# Designing a minibinder for a DUF402 protein

The target is a DUF402 domain-containing protein from a Chloroflexota bacterium.

Target sequence: MSEMVIRKLNVAGEETYRWTGRVLTRTGNSVTVEAIFTRAARLELGYITLEQGDRFIEHFFTDRWFNVYEIHAVGTDALRGWYCNITRPAQISATEVIQVDLALDVWVNVDGTSLVLDEDEFAELALSEAERGAAQNAVAELQRLAAERAWPFIRKTFNAKAPLF

Starting binder: SSPLDEEIAELKEEAEFQIGELEKALKEVRDKNLLSTIYDKAKMTYDYFQDEYAMAKEMAKTPKQKKMIKEFGELLKKIKKKLDEIKKLIQ

The two are predicted to dock like this:
């Protein structure tokens, strides 16, 4: 099993954060990694509370203006929901994922309802009309997928054929 | 076969697996902490099955689909009964 470095950049091209993930799946235009939340014992965000040990399944794409983080509770592995960043399409190499964050985020609840975050910050970015349109289309696509319960927002995020003990 | 037919068939297989696991737990597990963990995992899956059951009933159009959904519903009743049995052992 291999690891990848995930690099988060701002629109100026400056790296603001990095972490590592264990590669679960790779395709020609995507990679999915597992990462464990270890930053704080508890992080309250309003729409979700994160706890140390929470398991993130992170999907990155080279052909879409978003990523999707599926979040599972420590202990029970119960789905908490999905956190989706609006980004430029990721650059994926053998060892790294590079993503440029565009400030917009979409939170998706277990029931498929969603909310859009940080629209005021997004409005202040100096983006081309094409990039701004692509970002807005990405939000609409995520919300449509969530409402339709289409992948990756499927409720069956656990293996119902795994041993209970 | 249609996508709904395939989905119901998969749900039925998953429900049968859950019943088998719950039967094993009732027979083999005596540790209340482990039983509580088993209960929480199985309850989460059961709640998912109930939502899928409700949606499948709304979407069903053919007699075959309705029969498959009825069979799935019977499996859910078995799961609920076993969950109730585990809950009694925990408390």
């Amino acid at each position: 099993m291999s690891e990848m470095v995930i690099r988060k950049l701002n629109v100026a091209g400056e790296e603001t954060y990095r972490w590592t993930g264990r590669v679960l799946t790779r395709t020609g235009n995507s990679v999915t990694v597992e990462a464990i939340f270890t930053r704080a014992a508890r992080l309250e965000l309003g729409y979700i509370t994160l706890e140390q040990g929470d398991r993130f399944i992170e999907h990155f794409f080279t052909d879409r203006w978003f990523n999707v983080y599926e979040i599972h509770a420590v202990g029970t592995d119960a789905l908490r929901g999905w956190y989706c960043n609006i980004t430029r399409p990721a650059q994926i190499s053998a060892t790294e994922v590079i993503q440029v964050d565009l400030a917009l985020d979409v939170w998706v609840n277990v029931d498929g309802t969603s909310l859009v975050l940080d629209e005021d910050e997004f409005a202040e970015l100096a983006l081309s009309e094409a990039e701004r349109g692509a970002a807005q289309n990405a939000v609409a696509e995520l919300q449509r997928l969530a409402a339709e319960r289409a992948w990756p927002f499927i409720r069956k995020t656990f293996n119902a054929k795994a041993p209970l003990f | 076969s249609s996508p709904l037919d395939e989905e119901i068939a998969e749900l039925k297989e998953e429900a049968e697996f859950q019943i088998g696991e719950l039967e094993k737990a009732l027979k083999e597990v005596r540790d209340k902490n482990l039983l509580s963990t088993i209960y929480d995992k199985a309850k989460m899956t059961y709640d998912y099955f109930q939502d899928e059951y409700a949606m499948a009933k709304e979407m069903a159009k053919t007699p075959k689909q309705k029969k498959m959904i009825k069979e799935f519903g019977e499996l859910l009743k078995k799961i609920k009964k076993k969950l109730d049995e585990i809950k009694k052992l925990i408390q």

All structures and binding effects here are computed predictions, not laboratory measurements.

## Variant 1

Q: What happens when the binder takes E to I at position 7, A to G at 42 and E to M at 58?

A: Computed binding rises sharply, making this the incumbent. Neither glutamate had a steady partner. Now I7, on the first helix, packs against target V110, D111 and R155, while M58, on the second, meets target I48. G42 only grazes target L164, where alanine packed. Burying greasy side chains plausibly helps, but the pose also shifts, costing salt bridges to target K156 and K161, so no single substitution earns the credit.

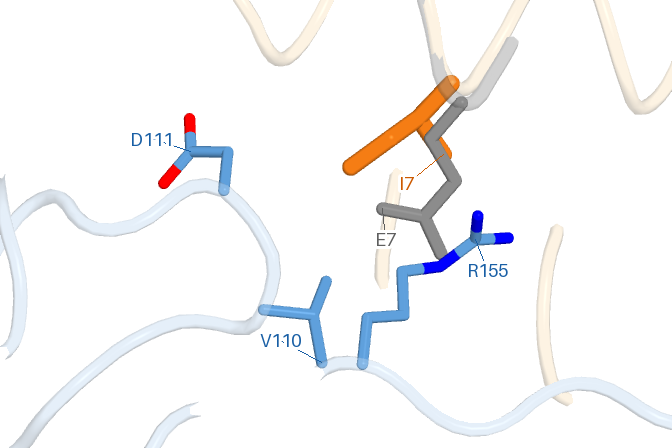
E to I at position 7 beside target V110, D111 and R155, with the old side chain gray, the new orange and the target blue. The close-ups each come from a single predicted structure, whose polar contacts are dashed; a bond that most other predictions lack is treated as absent in the text.

## Variant 2

Q: How about L to M at position 4 and D to E at 51?

A: This is a far poorer predicted binder, with no reliable placement. In the incumbent, L4 rests on target D111 and D51 hydrogen-bonds to target T76. Glutamate keeps the charge but may overreach that bond.

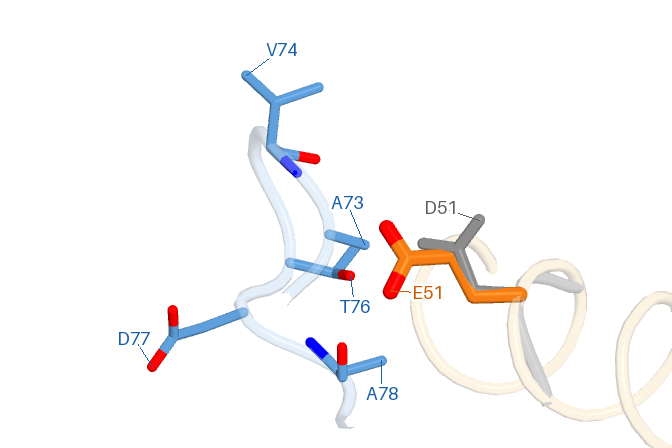
D to E at position 51, near target T76.

## Variant 3

Q: What follows from E to V at position 13 and E to Q at 21?

A: The calculation strongly disfavors the pair and finds no trustworthy pose. Both remove negative charge from the first helix. Valine cannot replace E13's salt bridge to target K161, although glutamine could in principle keep E21's hydrogen bond to the target's L164 backbone.

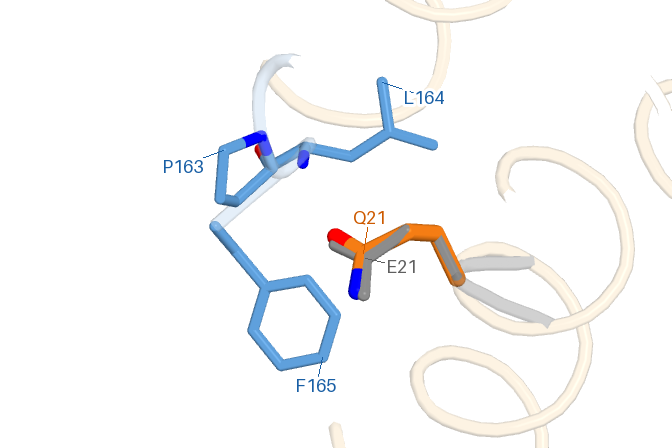
E to Q at position 21, with target P163, L164 and F165.

## Variant 4

Q: And M to T at position 55 with M to I at 59?

A: The variant ranks better and becomes the incumbent. On the second helix, residue 55 trades target R80 for V110, while residue 59 keeps target N109 but releases V110 and D111. Shorter, less flexible side chains may fit this patch more neatly.

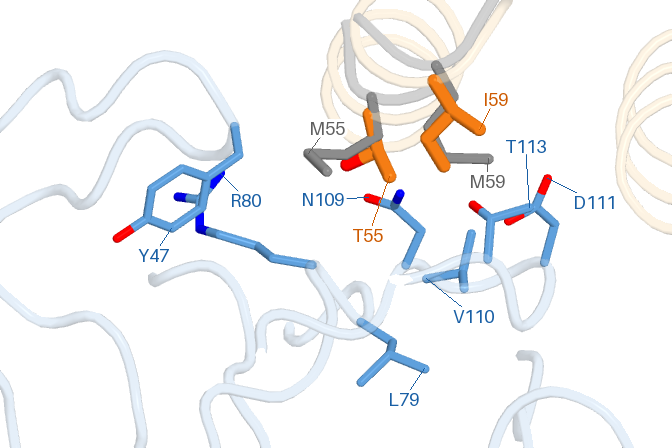
M to T at 55 and M to I at 59, near target R80, N109 and V110.

## Variant 5

Q: What about L to A at position 4, F to K at 17 and L to M at 34?

A: The modelled interface deteriorates badly, leaving the pose uncertain. F17 lay across target K161, A162 and P163, and lysine swaps that flat ring for a potentially repulsive charge. Alanine offers target D111 less surface, while L34 hardly reached target F165.

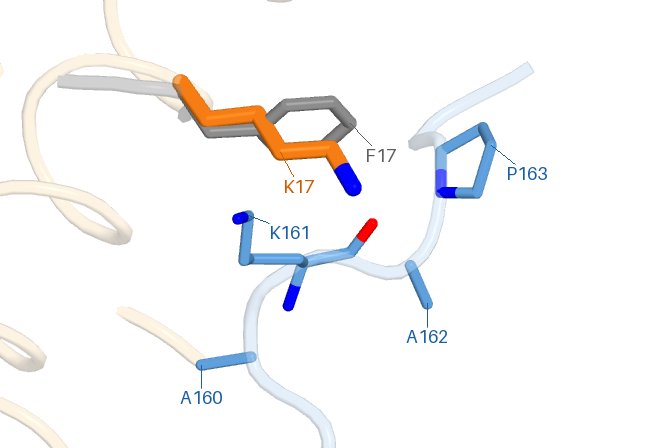
F to K at position 17, with target K161, A162 and P163.

## Variant 6

Q: Suppose we try P to E at position 3, E to Q at 21 and T to M at 55?

A: It ranks far worse. Yet E3 gains a salt bridge to target R149, Q21 keeps its packing and its hydrogen bond to target L164, and M55 returns from target V110 to R80. These contacts do not explain the drop.

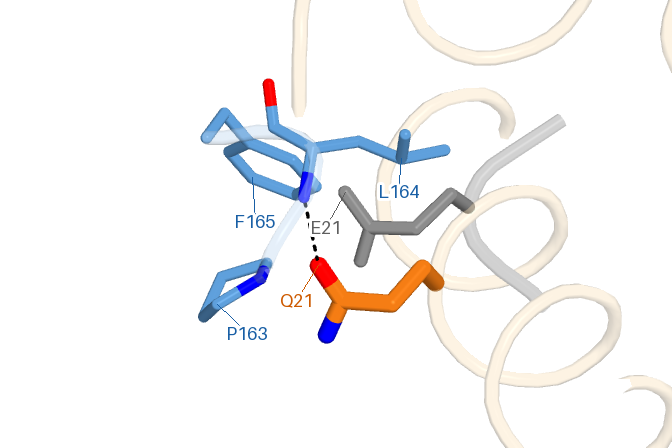
E to Q at position 21, beside target P163 and L164.

## Variant 7

Q: How do I to E at position 7 and D to E at 51 fare?

A: Computed binding falls steeply, and no dependable pose emerges. Where I7 packed against target V110, D111 and R155, glutamate could bring like charges together at D111. Lengthening D51 may also disturb its fit against target A73 and T76.

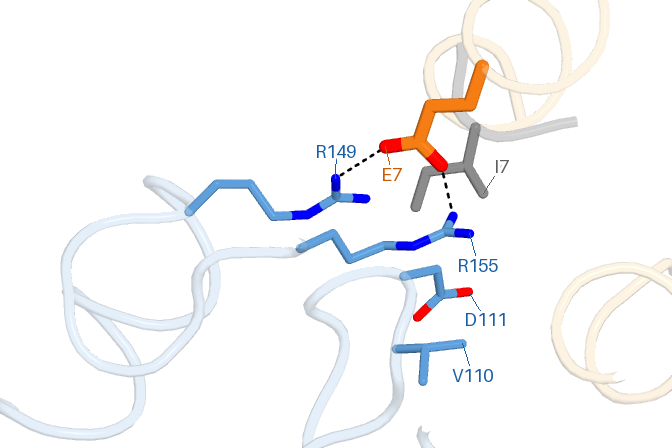
I to E at position 7, near target V110, D111 and R155.

## Variant 8

Q: What comes of I to M at position 7, M to E at 58 and I to M at 59?

A: The result is a much poorer predicted binder. M7 loses target D111, and E58 gives up the packing against target Y47 and I48, as might be expected of a charge facing hydrophobic residues. M59 regains target V110 and D111, but elsewhere the binder's E10 loses its salt bridge to target R155.

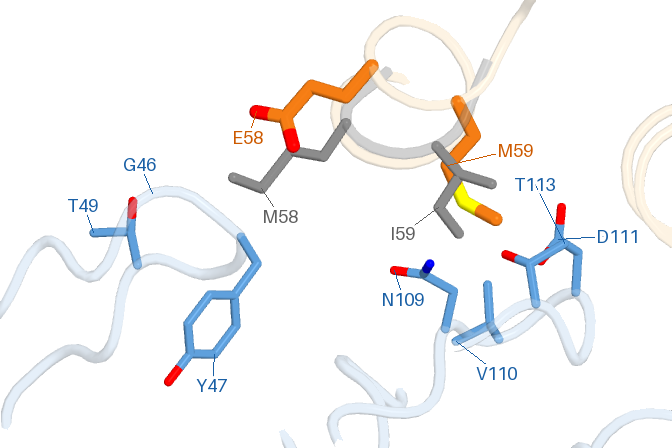
M to E at 58 and I to M at 59, with target Y47, N109 and V110.

## Variant 9

Q: What do E to W at position 14 and I to L at 38 do?

A: The variant ranks much worse and cannot be placed with confidence. E14 sat against target A160 and K161, where tryptophan may be too bulky. Leucine branches differently from I38, possibly altering the packing against target L164 and F165.

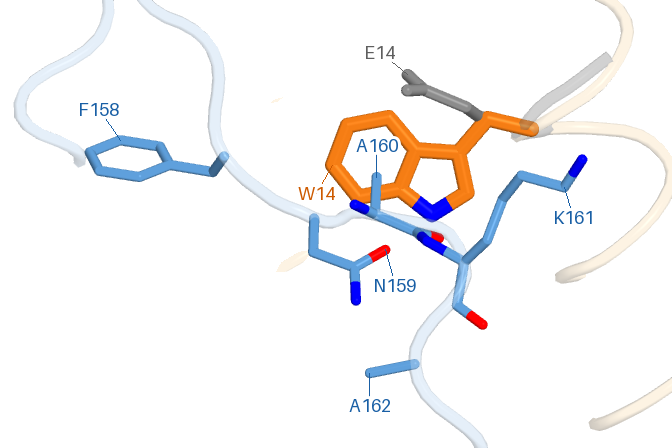
E to W at position 14, beside target A160 and K161.

## Variant 10

Q: How about F to L at position 49 and E to D at 52?

A: The calculation heavily disfavors them, leaving the binding mode unresolved. F49 touched target A160, and E52 formed a salt bridge with target R155. Both replacements are shorter and may fail to reach.

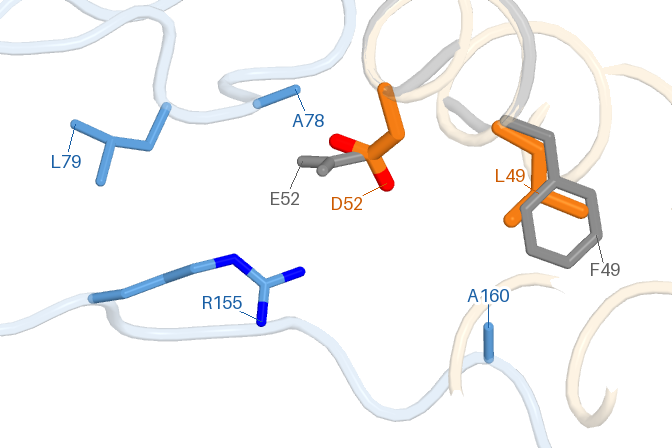
F to L at 49 and E to D at 52, near target A160 and R155.

## Variant 11

Q: And F to T at position 17, E to M at 21 and E to F at 52?

A: Computed binding drops a long way, with no credible pose. Threonine offers target P163 much less surface than F17 did. Methionine is ill-suited to E21's hydrogen bond with the target backbone, and phenylalanine cannot form E52's salt bridge to target R155.

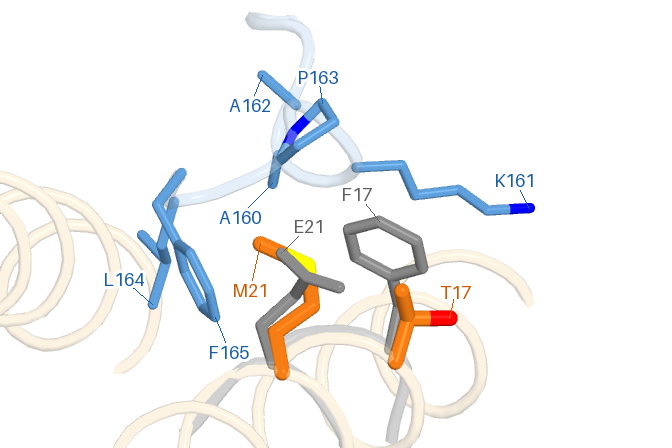
F to T at 17 and E to M at 21, along target K161 to F165.

## Variant 12

Q: What happens with E to L at position 14 and E to V at 21?

A: The modelled interface deteriorates severely, and placement becomes unreliable. Leucine puts a branched group beside target A160 and K161. Valine's side chain cannot hydrogen-bond to target L164 as E21 did, a plausible cost.

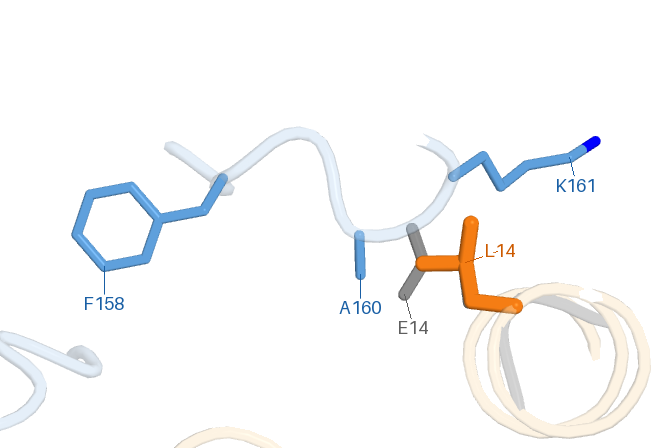
E to L at position 14, near target A160 and K161.

## Variant 13

Q: What about E to A at position 14, M to K at 44, T to F at 45 and A to V at 56?

A: This is a better predicted binder, and all four substitutions carry forward. T45 only brushed target A160, whereas F45 packs against target F158, A160 and L164, perhaps filling a hydrophobic gap. A14 still touches target A160 and K161, suggesting that a small side chain suffices. Positions 44 and 56 have no steady target partner before or after. The individual contributions cannot be separated.

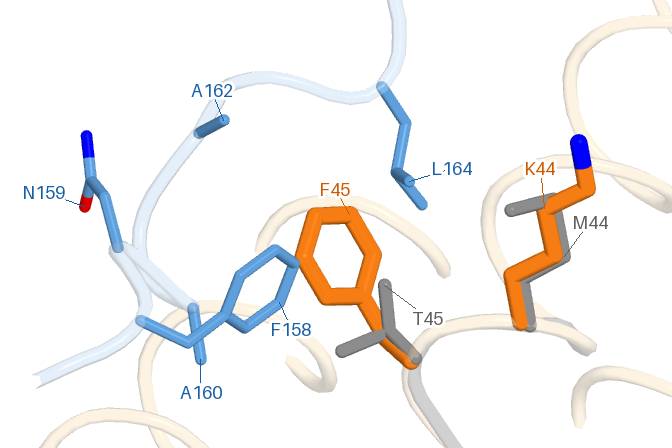
T to F at 45 and M to K at 44, with target F158, A160 and L164.

## Variant 14

Q: How do I to Y at position 7, E to H at 21, F to L at 45 and Y to F at 48 fare?

A: They rank far below the incumbent, without a convincing pose. Rings at 7 and 21 may fit poorly against target V110 and L164, respectively. Residue 45 shrinks beside target F158, and residue 48, which lay against target A78, F158 and A160, loses its hydroxyl.

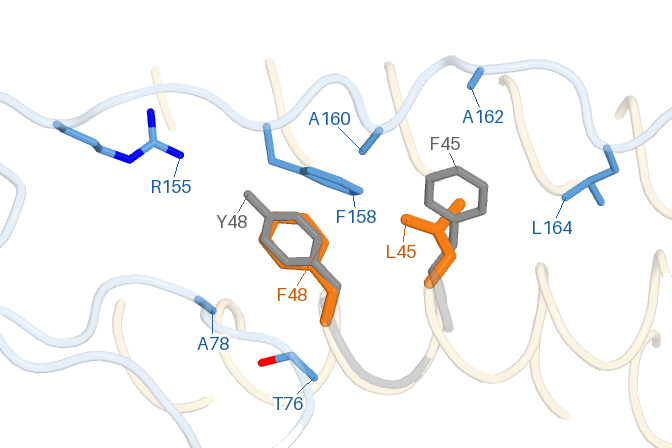
F to L at 45 and Y to F at 48, near target A78, F158 and L164.

## Variant 15

Q: What follows from L to Y at position 4, E to D at 10 and D to N at 47?

A: Computed binding goes down sharply, and the pose is in doubt. Tyrosine may crowd target D111, where L4 packed, and aspartate may be too short for E10's salt bridge to target R155. D47 only skimmed target T76.

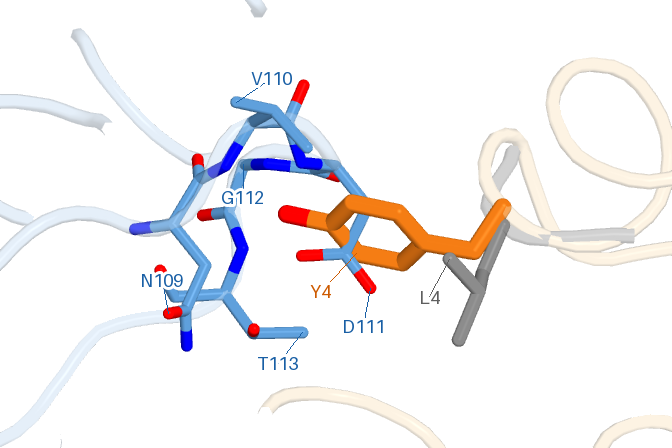
L to Y at position 4, beside target D111.

## Variant 16

Q: And L to F at position 4, F to M at 17, K to L at 41 and D to N at 47?

A: The set is strongly disfavored by the calculation, with no secure placement. Residue 4 grows beside target D111, residue 17 loses the ring that covered target P163, and the lysine that lay against target L164 becomes shorter and branched. Any could matter, as could the charge lost at 47.

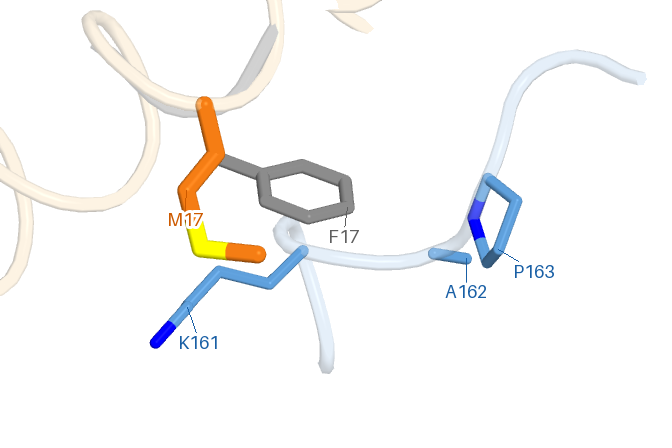
F to M at position 17, with target K161, A162 and P163.

## Variant 17

Q: What do L to I at position 11, G to N at 42, F to M at 49 and E to K at 52 do?

A: The variant ranks far worse, and its pose is uncertain. Lysine reverses the charge that paired with target R155, inviting repulsion, and methionine removes the ring against target A160. L11 and G42 made only glancing contact with target R155 and L164, respectively.

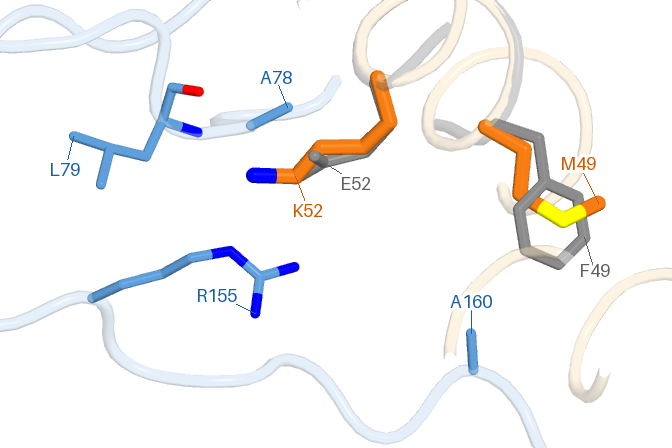
F to M at 49 and E to K at 52, near target A160 and R155.

## What this target wants

The best design is variant 13, which builds on variants 1 and 4. It ranks far better than the start, with a confidently predicted interface.

Final binder: SSPLDEIIAELKEAAEFQIGELEKALKEVRDKNLLSTIYDKGKKFYDYFQDEYATVKMIAKTPKQKKMIKEFGELLKKIKKKLDEIKKLIQ

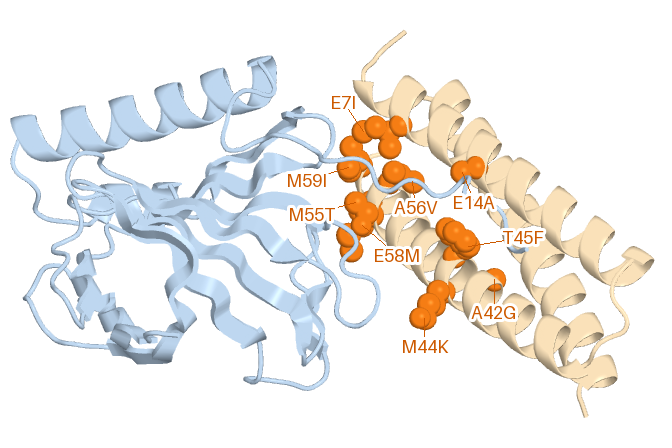
The final complex, with the target pale blue, the binder pale orange and changed side chains as orange spheres.

The predictions favor hydrophobic cover for the target's tail, F158 to F165. The binder supplies aromatic rings at 17, 45, 48 and 49, and aliphatic side chains at 22, 25, 29 and 38, with room for a small residue at 14. At the target's N109 to D111 loop, they favor the binder's L4, I7, T55 and I59, with M58 reaching target I48.

The favored polar contacts pair the binder's E10 and E52 with target R155, E13 with target K161, D51 with target T76, and Q18 and E21 with the tail's backbone.

The predictions argue against changing those acids' length or charge, removing the rings at 17, 45 or 49, putting bulky rings at 4, 7 or 14, and restoring glutamate at 7 or 58. Because substitutions always came in groups, these preferences are inferences about each position.